# Fitting a nanobody to a Nocardia oxidase-family protein

Target, a pyridoxamine 5'-phosphate oxidase family protein from Nocardia: MAGSEETPASGAGTRLTVGIERAEALRLLAAAPFGRIVFTHDALPAVRPVNHVIGADGSIVFCTRLSAGLVPASGRSVIVAYQADDIDPVRRTGWSVLAIGPAHTIAAGELAAEYARRLGTWDDPAGAVLGMEPTLVSGTRMIEEAAV

Starting nanobody, numbered sequentially along the chain: QVQLVESGGGLVQAGGSLRLSCAASGRTFDVASMGWFRQAPGKEREIVGAIRTIFGSTYYADSVRGRVTISRDYAQNTVYLQMNSLKPEDTAVYYCAATDVFGDLSDLGEEDFNYWGQGTQVTVSS

Modelled complex:
Amino acid sequence: MAGSEETPASGAGTRLTVGIERAEALRLLAAAPFGRIVFTHDALPAVRPVNHVIGADGSIVFCTRLSAGLVPASGRSVIVAYQADDIDPVRRTGWSVLAIGPAHTIAAGELAAEYARRLGTWDDPAGAVLGMEPTLVSGTRMIEEAAV
Amino acid sequence: QVQLVESGGGLVQAGGSLRLSCAASGRTFDVASMGWFRQAPGKEREIVGAIRTIFGSTYYADSVRGRVTISRDYAQNTVYLQMNSLKPEDTAVYYCAATDVFGDLSDLGEEDFNYWGQGTQVTVSS
């Protein structure tokens, strides 16, 4: 029985979690189809899925409704978190990126209108366009350990 | 392409204030930062400060820190340089500039800016 039987390569190995450098984490977030904005509303945590784009200056730009309780007063900012991921639910592999930083309203005008168009929300008069600085960025990647 | 037009230059007494404006037009959506530079007679052009176009964070050179403020009017696509407590050494031609290179504002130099205005003269008399 000492025949060199091939061991299945897809054994039930462990999953490894590794950190992602800032530049790679931001590239993954930029390519993600949408994310989740995390904020405080009436002293309670709130989470809202939103589309996003990366602005020319590296800001995370998203649109939210004025009634959502996220829109800060003109000229002010609010600290928020933004999360995106791409996780295979069967293999339990993929990545997750979290950005934390201040967000503020982009005042109505040509710039805001163009971002609203890119976000697919340009015809919503109740919407506001926000820009967020990704001050703190962390990312993790979950990979399958090779059966070697 | 991006076009930049400065205005608001002129003669001002030492200790006075002046606000420069820079109107941007053209393909401005890809502009990452806008900045103000100045060139005094016989000197190299130097950065005064810069602003990120979307987030609005700012950087100021040490020689002007505390005396200038850069702000943006998104609706009019205009960047301002408010200068206070002006000194004769602030006499220079002031240029508005724009770049599509994003990064830490303190690391940006003249070479990183792709688009330039024609300049506006600021003269501070004693």
């Amino acid at each position: 029985m000492a025949g060199s039987e091939e061991t299945p390569a897809s054994g039930a190995g462990t999953r490894l979690t590794v950190g992602i450098e800032r530049a790679e984490a931001l590239r993954l977030l930029a390519a993600a189809p949408f994310g989740r904005i995390v904020f405080t509303h009436d002293a309670l945590p709130a989470v809202r899925p939103v589309n996003h784009v990366i602005g020319a200056d590296g800001s995370i730009v998203f649109c939210t409704r004025l009634s959502a309780g996220l829109v800060p007063a003109s000229g002010r900012s609010v600290i928020v978190a933004y999360q995106a991921d791409d996780i295979d639910p069967v293999r339990r592999t993929g990545w997750s990126v979290l950005a934390i930083g201040p967000a503020h309203t982009i005042a109505a005008g040509e710039l805001a209108a163009e971002y609203a168009r890119r976000l697919g929300t340009w015809d919503d008069p109740a919407g506001a366009v926000l820009g967020m600085e990704p001050t703190l960025v962390s990312g993790t990647r979950m990979i399958e350990e090779a059966a070697v | 392409q991006v076009q930049l037009v400065e205005s608001g230059g002129g003669l001002v007494q030492a200790g006075g204030s002046l606000r420069l404006s820079c109107a941007a037009s053209g393909r401005t959506f890809d502009v990452a930062s806008m900045g103000w530079f100045r060139q005094a007679p016989g000197k190299e052009r130097e950065i005064v400060g810069a602003i990120r176009t979307i987030f609005g964070s700012t950087y100021y050179a040490d020689s002007v820190r505390g005396r200038v403020t850069i702000s943006r009017d998104y609706a009019q696509n205009t960047v301002y340089l408010q200068m206070n407590s002006l000194k004769p050494e602030d006499t220079a031609v002031y240029y508005c500039a724009a770049t599509d290179v994003f990064g830490d504002l303190s690391d940006l130099g003249e070479e990183d800016f792709n688009y330039w205005g024609q300049g506006t003269q600021v003269t501070v008399s004693s």

Every structure and every outcome here is computed: the changes in binding are predictions, not measurements.

## CDR2 and CDR3 around D57

The first variant makes two swaps in the nanobody, R52K in CDR2 and F102V in CDR3. It ranks far higher than the parent sequence, the best design so far, and is carried forward. R52 forms salt bridges with the target's D57 and E133 and hydrogen-bonds to S59 and to the backbone of D57. K52 keeps only the E133 salt bridge and its contact with D57. V102 still touches D57 but leaves G58. Lysine preserves the positive charge that suits acidic E133, yet the shorter contact list does not explain so large a gain.

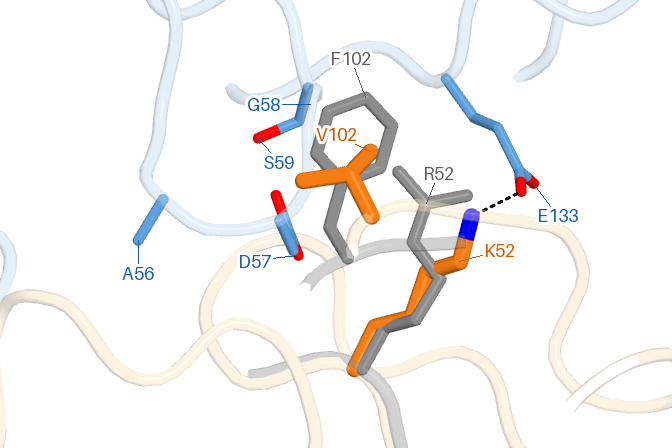
Close-up of R52K/F102V near target residues D57, S59 and E133, with the old side chains gray, the new ones orange and the target's residues blue. The close-ups each come from a single predicted structure, whose polar contacts are dashed; only those that persist from model to model count as bonds in the text.

The next variant is A32P/I54L, joining a CDR1 swap to a CDR2 one. Its predicted binding is far weaker, so the parent sequence stays. In the parent, A32 sits against the target's D57, while I54 reaches D57, L111 and Y115 and its backbone hydrogen-bonds to D57. The model gives no reliable placement for the variant, so its new contacts cannot be read, nor can the loss be assigned to either swap.

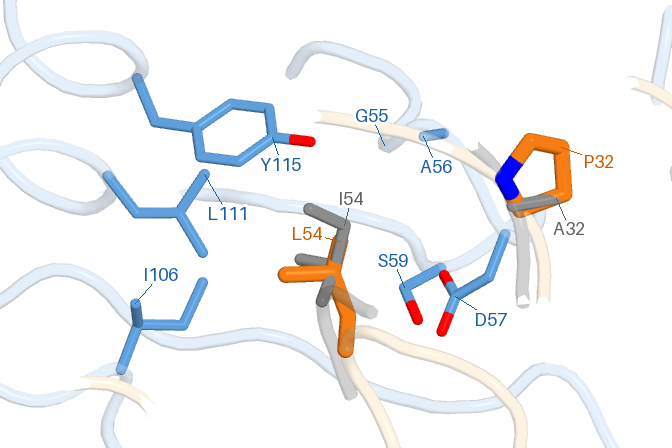
Close-up of A32P/I54L near target residues D57, L111 and Y115.

I54Y/V102N changes CDR2 and CDR3 together. This variant also ranks far lower and is dropped. Both parent side chains are nonpolar and touch the target's D57; I54 also lies against L111 and Y115. Tyrosine is bulkier and asparagine more polar, which may suit these spots poorly, but the modelled placement is again unreliable and the two effects stay entangled.

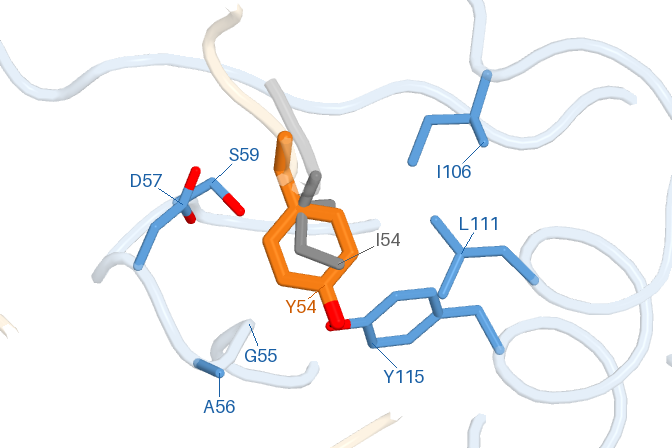
Close-up of I54Y near target residues D57, L111 and Y115.

## The CDR2 edge near E133

F55A is a single swap in CDR2. It ranks higher than the parent sequence and is kept. F55 spreads over the target's P102, H104, G131, M132 and E133; A55 retains only E133 from that group. The backbone at position 55 still hydrogen-bonds to D57, though no longer to H104, and the binder's S57 gains a hydrogen bond to E133. A plausible reading is that a small side chain fits this edge better than a large aromatic one.

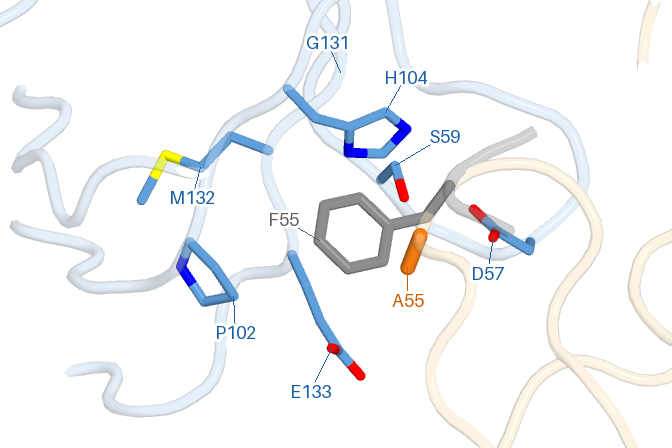
Close-up of F55A near target residues D57, H104, M132 and E133.

Two more CDR2 positions change in T53S/S57Y. Predicted binding drops far below that of the parent sequence, which remains in place. Position 53 only grazes the target's D57 before and after. At position 57, the serine's hydrogen bond to E133 gives way to tyrosine lying against P102 and E133. Losing that polar contact may matter, although the pair was not separated.

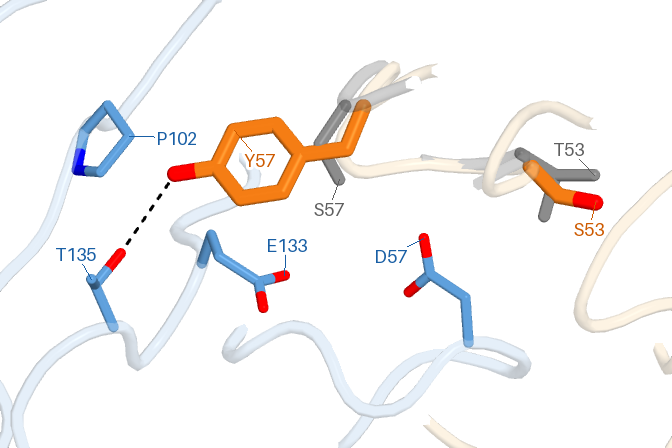
Close-up of T53S/S57Y near target residues D57, P102 and E133.

F29E/A55V pairs a CDR1 swap with a CDR2 one. The result is far weaker predicted binding, and the variant is not kept. F29 rests against the target's L111 and E114, whereas E29 merely skims A56, Y115 and R118. V55 keeps its backbone hydrogen bond to D57 and its contact with E133, and adds G131. The likelier problem is a charged group replacing a nonpolar aromatic one at position 29, but the swaps were tried together.

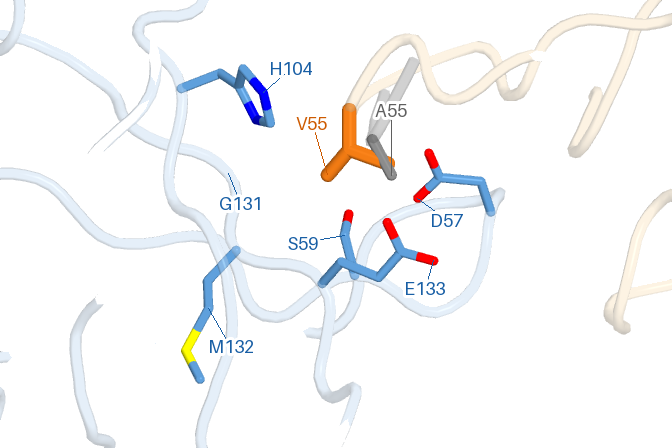
Close-up of A55V near target residues D57, G131 and E133.

K52R puts arginine back at this CDR2 position, alone. It ranks lower than the parent sequence, so lysine stays. Both side chains touch the target's D57 and form a salt bridge with E133. The listed contacts therefore do not explain the preference; they show only that positive charge is not the whole story.

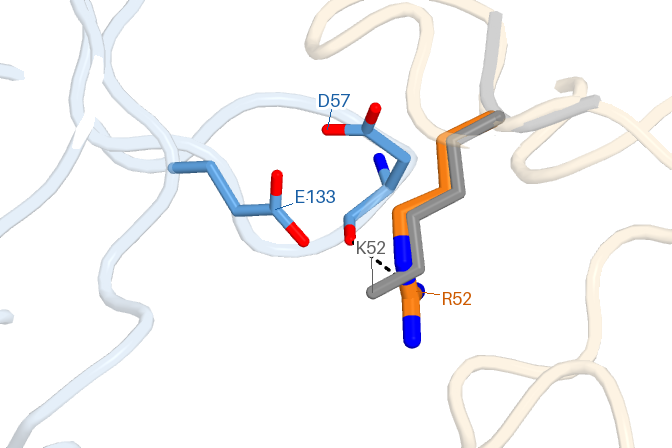
Close-up of K52R near target residues D57 and E133.

## CDR1 beside L111 and E114

F29L/D30Y/A55Y combines two CDR1 swaps with one in CDR2. It falls far below the parent sequence and is set aside. The parent's F29 covers the target's L111 and E114, D30 lightly meets A56, and A55 sits by E133 while its backbone hydrogen-bonds to D57. With no dependable placement for the variant, the contacts cannot say which change does the harm. Tyrosine's bulk at position 55 is one candidate.

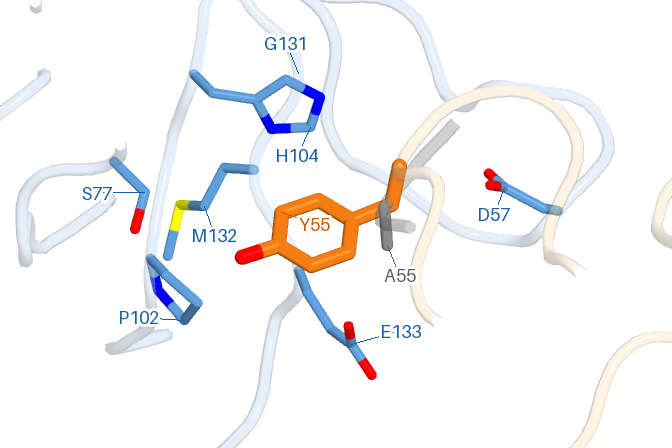
Close-up of A55Y near target residues D57, H104 and E133.

In F29K/V31L, both swaps lie in CDR1. Predicted binding is far weaker, and the parent sequence is retained. K29 has only light contact with the target's A56, E110 and E114, in place of F29's firmer hold on L111 and E114. V31 and L31 alike just brush A56. Lysine's charge could in principle suit the nearby glutamates, but here it seems not to make up for the lost aromatic surface.

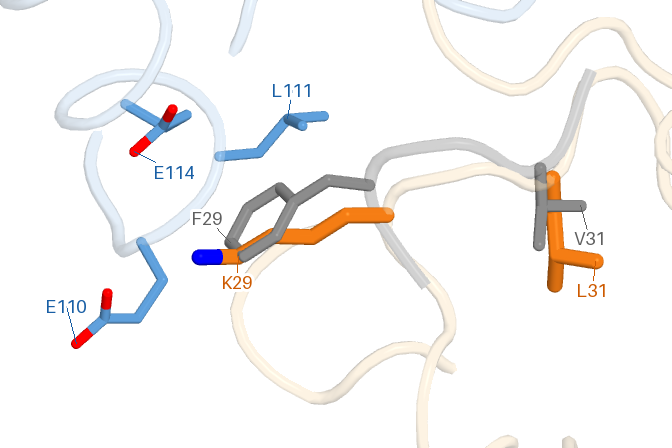
Close-up of F29K/V31L near target residues E110, L111 and E114.

A55G trims the CDR2 side chain to nothing, with no other change. The variant ranks lower and is not adopted. G55 keeps the backbone hydrogen bond to the target's D57 and gains one to S59, but the alanine's contact with E133 disappears. Even a small nonpolar side chain appears to be worth having here.

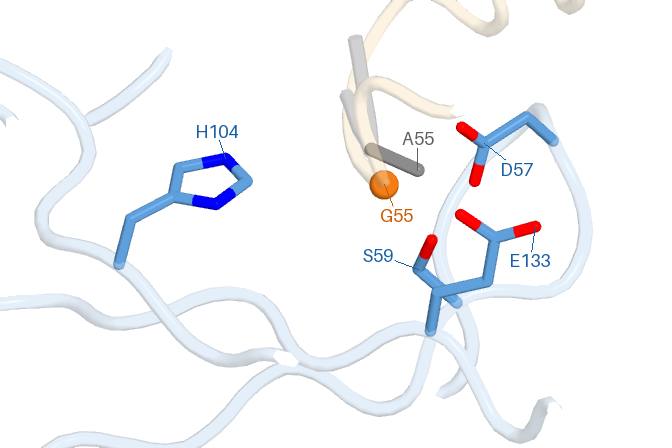
Close-up of A55G near target residues D57, S59 and E133.

F29Y/V31I/I54E spans CDR1 and CDR2. It ranks far lower than the parent sequence, which carries on unchanged. I54 touches the target's G55, D57, S59, V61, I106 and Y115, and its backbone hydrogen-bonds to D57 and H104. Glutamate would bring negative charge close to D57, a probable source of repulsion. The variant has no trustworthy placement, however, and the CDR1 swaps may contribute.

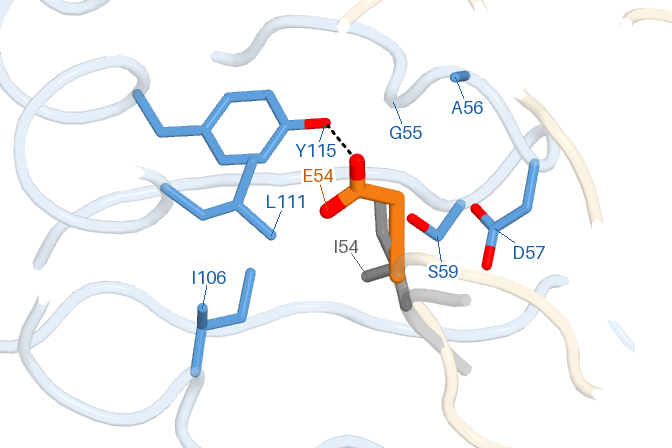
Close-up of I54E near target residues D57, I106 and Y115.

## D57 and E133 from CDR2 and CDR3

V102P is a lone swap in CDR3. It ranks level with the parent sequence, so valine stays. Both residues lie against the target's D57, which fits the unchanged prediction: either compact nonpolar side chain seems to serve.

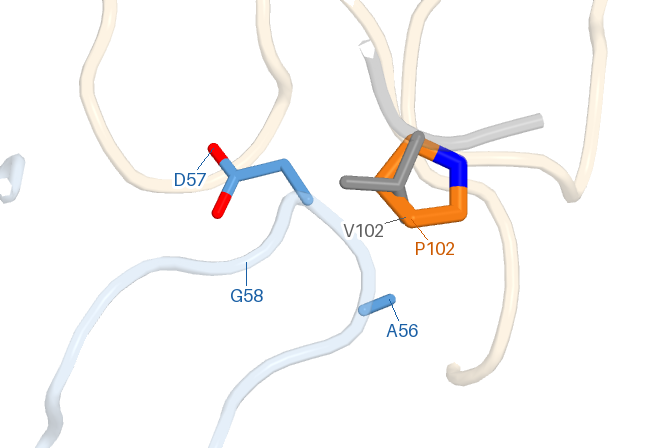
Close-up of V102P near target residues A56, D57 and G58.

K52R/I54W alters two CDR2 positions. Its predicted binding is far weaker, and neither swap is kept. K52 pairs with the target's E133, while I54 sits among D57, S59, V61, I106 and Y115. Arginine alone ranks lower, but not by as much, so tryptophan's extra bulk is a reasonable suspect for the rest. The model places the variant too uncertainly to confirm this.

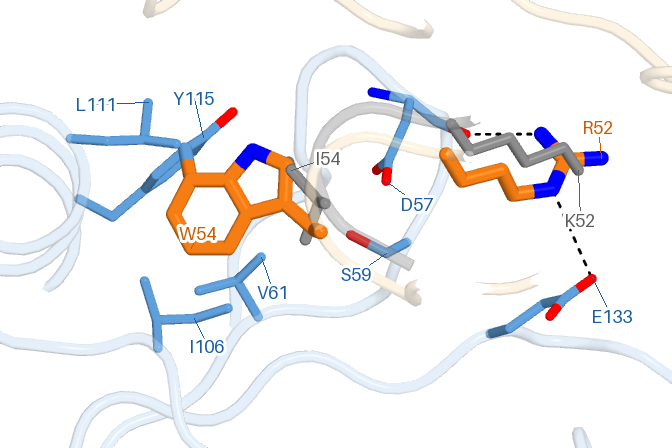
Close-up of K52R/I54W near target residues D57, V61, Y115 and E133.

K52I/T53K/S57H rewrites three CDR2 positions. This variant lands far below the parent sequence and goes no further. K52 forms a salt bridge with the target's E133, S57 hydrogen-bonds to the same residue, and T53 just grazes D57. Isoleucine has no charge to offer E133, a likely part of the loss, though the three swaps are not separated and the new placement is unreliable.

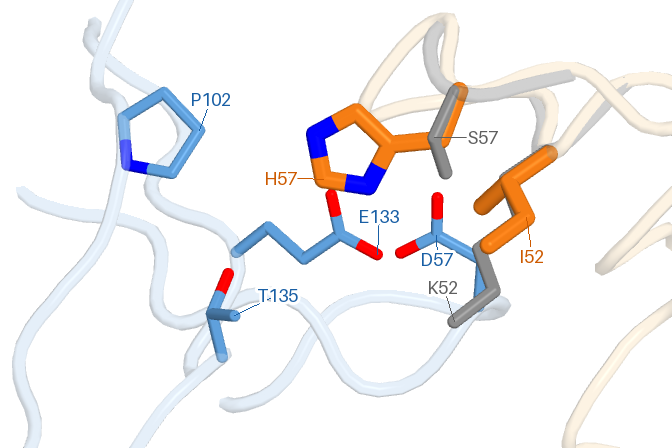
Close-up of K52I/S57H near target residues D57, P102 and E133, with the variant laid onto the earlier design's pose.

## The target helix, from CDR1 and CDR2

F29W/T53N joins CDR1 and CDR2 swaps. It ranks higher than the parent sequence and is carried forward. W29 stays against the target's E114 and gains a backbone hydrogen bond to Y115, though it leaves L111. N53 grazes L111 as well as D57, and the binder's D30 forms a salt bridge with R118. Tryptophan's broad aromatic surface may suit this site, but T53N shares the credit.

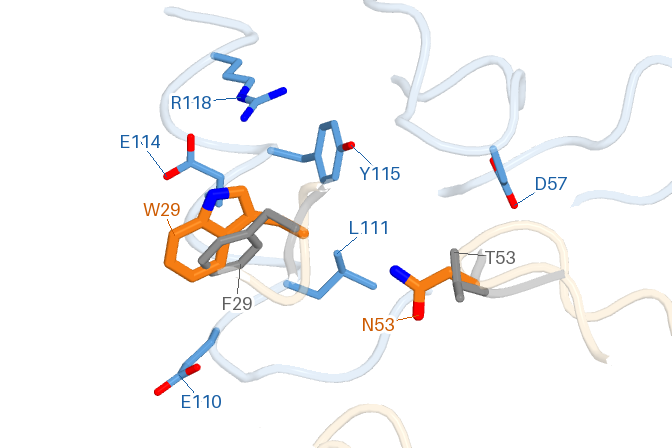
Close-up of F29W/T53N near target residues L111, E114, Y115 and R118.

N53F/A55Q makes two swaps in CDR2. Predicted binding is far weaker, leaving the parent sequence in place. F53 presses on the target's L111, and Q55 adds a side-chain hydrogen bond to the backbone of D57. Yet the salt bridges from D30 to R118 and from K52 to E133 both vanish. The larger side chains may disturb these charge pairs; which one does so is unresolved.

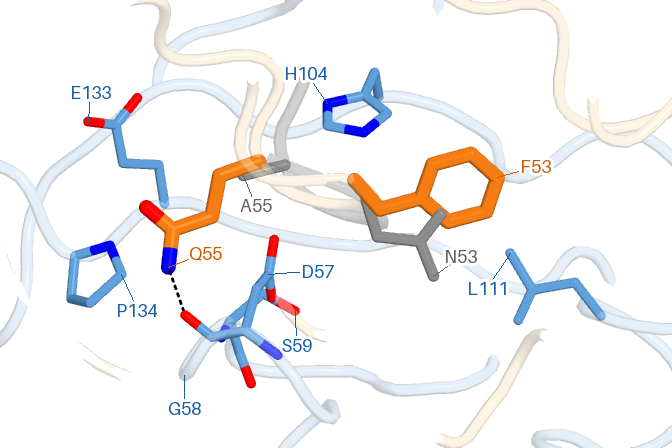
Close-up of N53F/A55Q near target residues D57, L111 and E133.

T28I/V102M/F113Y touches CDR1 once and CDR3 twice. The variant ranks higher and becomes the new parent sequence. I28 now lies against the target's L111, where T28 only skimmed E110. M102 reaches G58 as well as D57, while position 113 has no steady target contact either way. Added nonpolar contact may help, even though the D30 to R118 salt bridge is lost. No single swap can claim the gain.

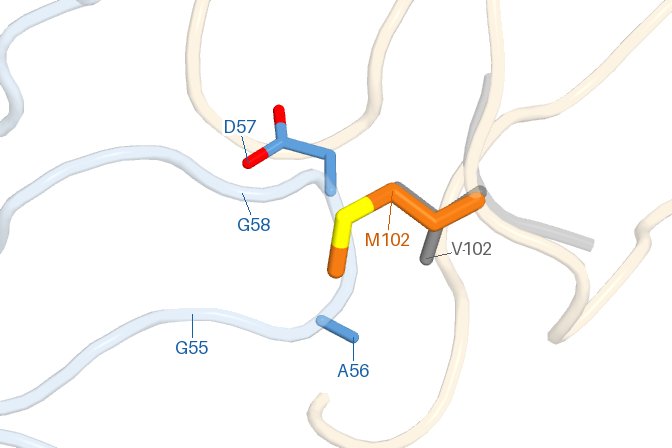
Close-up of V102M near target residues A56, D57 and G58.

This last variant is the best design overall, with predicted binding far stronger than the starting nanobody's: QVQLVESGGGLVQAGGSLRLSCAASGRIWDVASMGWFRQAPGKEREIVGAIKNIAGSTYYADSVRGRVTISRDYAQNTVYLQMNSLKPEDTAVYYCAATDVMGDLSDLGEEDYNYWGQGTQVTVSS

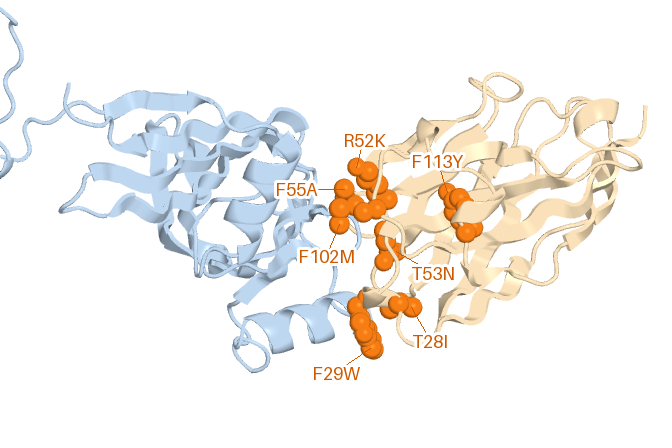
The whole final complex, with the target pale blue, the binder pale orange and the side chains that differ from the start shown as orange spheres.

## What this target wants from a binder

The predictions favor a CDR2 that meets D57 and E133 with small, well-chosen side chains. At position 52 they favor lysine: arginine alone ranks lower, and uncharged isoleucine appears only in a far weaker combination. At 55 they favor alanine over both phenylalanine and glycine; valine, tyrosine and glutamine were tried only alongside other swaps, all far weaker.

Isoleucine at 54 looks best left alone. Leucine, tyrosine, glutamate and tryptophan all accompany large predicted losses, though never as single swaps. Serine at 57, with its hydrogen bond to E133, deserves similar caution.

Beside L111 and E114, position 29 favors a large aromatic side chain, with tryptophan in the best design. Charged replacements are best avoided, but every swap there came with others. Isoleucine at 28 adds nonpolar contact with L111, its own share of the gain unknown. Position 102 seems more forgiving: valine and proline rank alike, and methionine sits in the best design, all touching D57.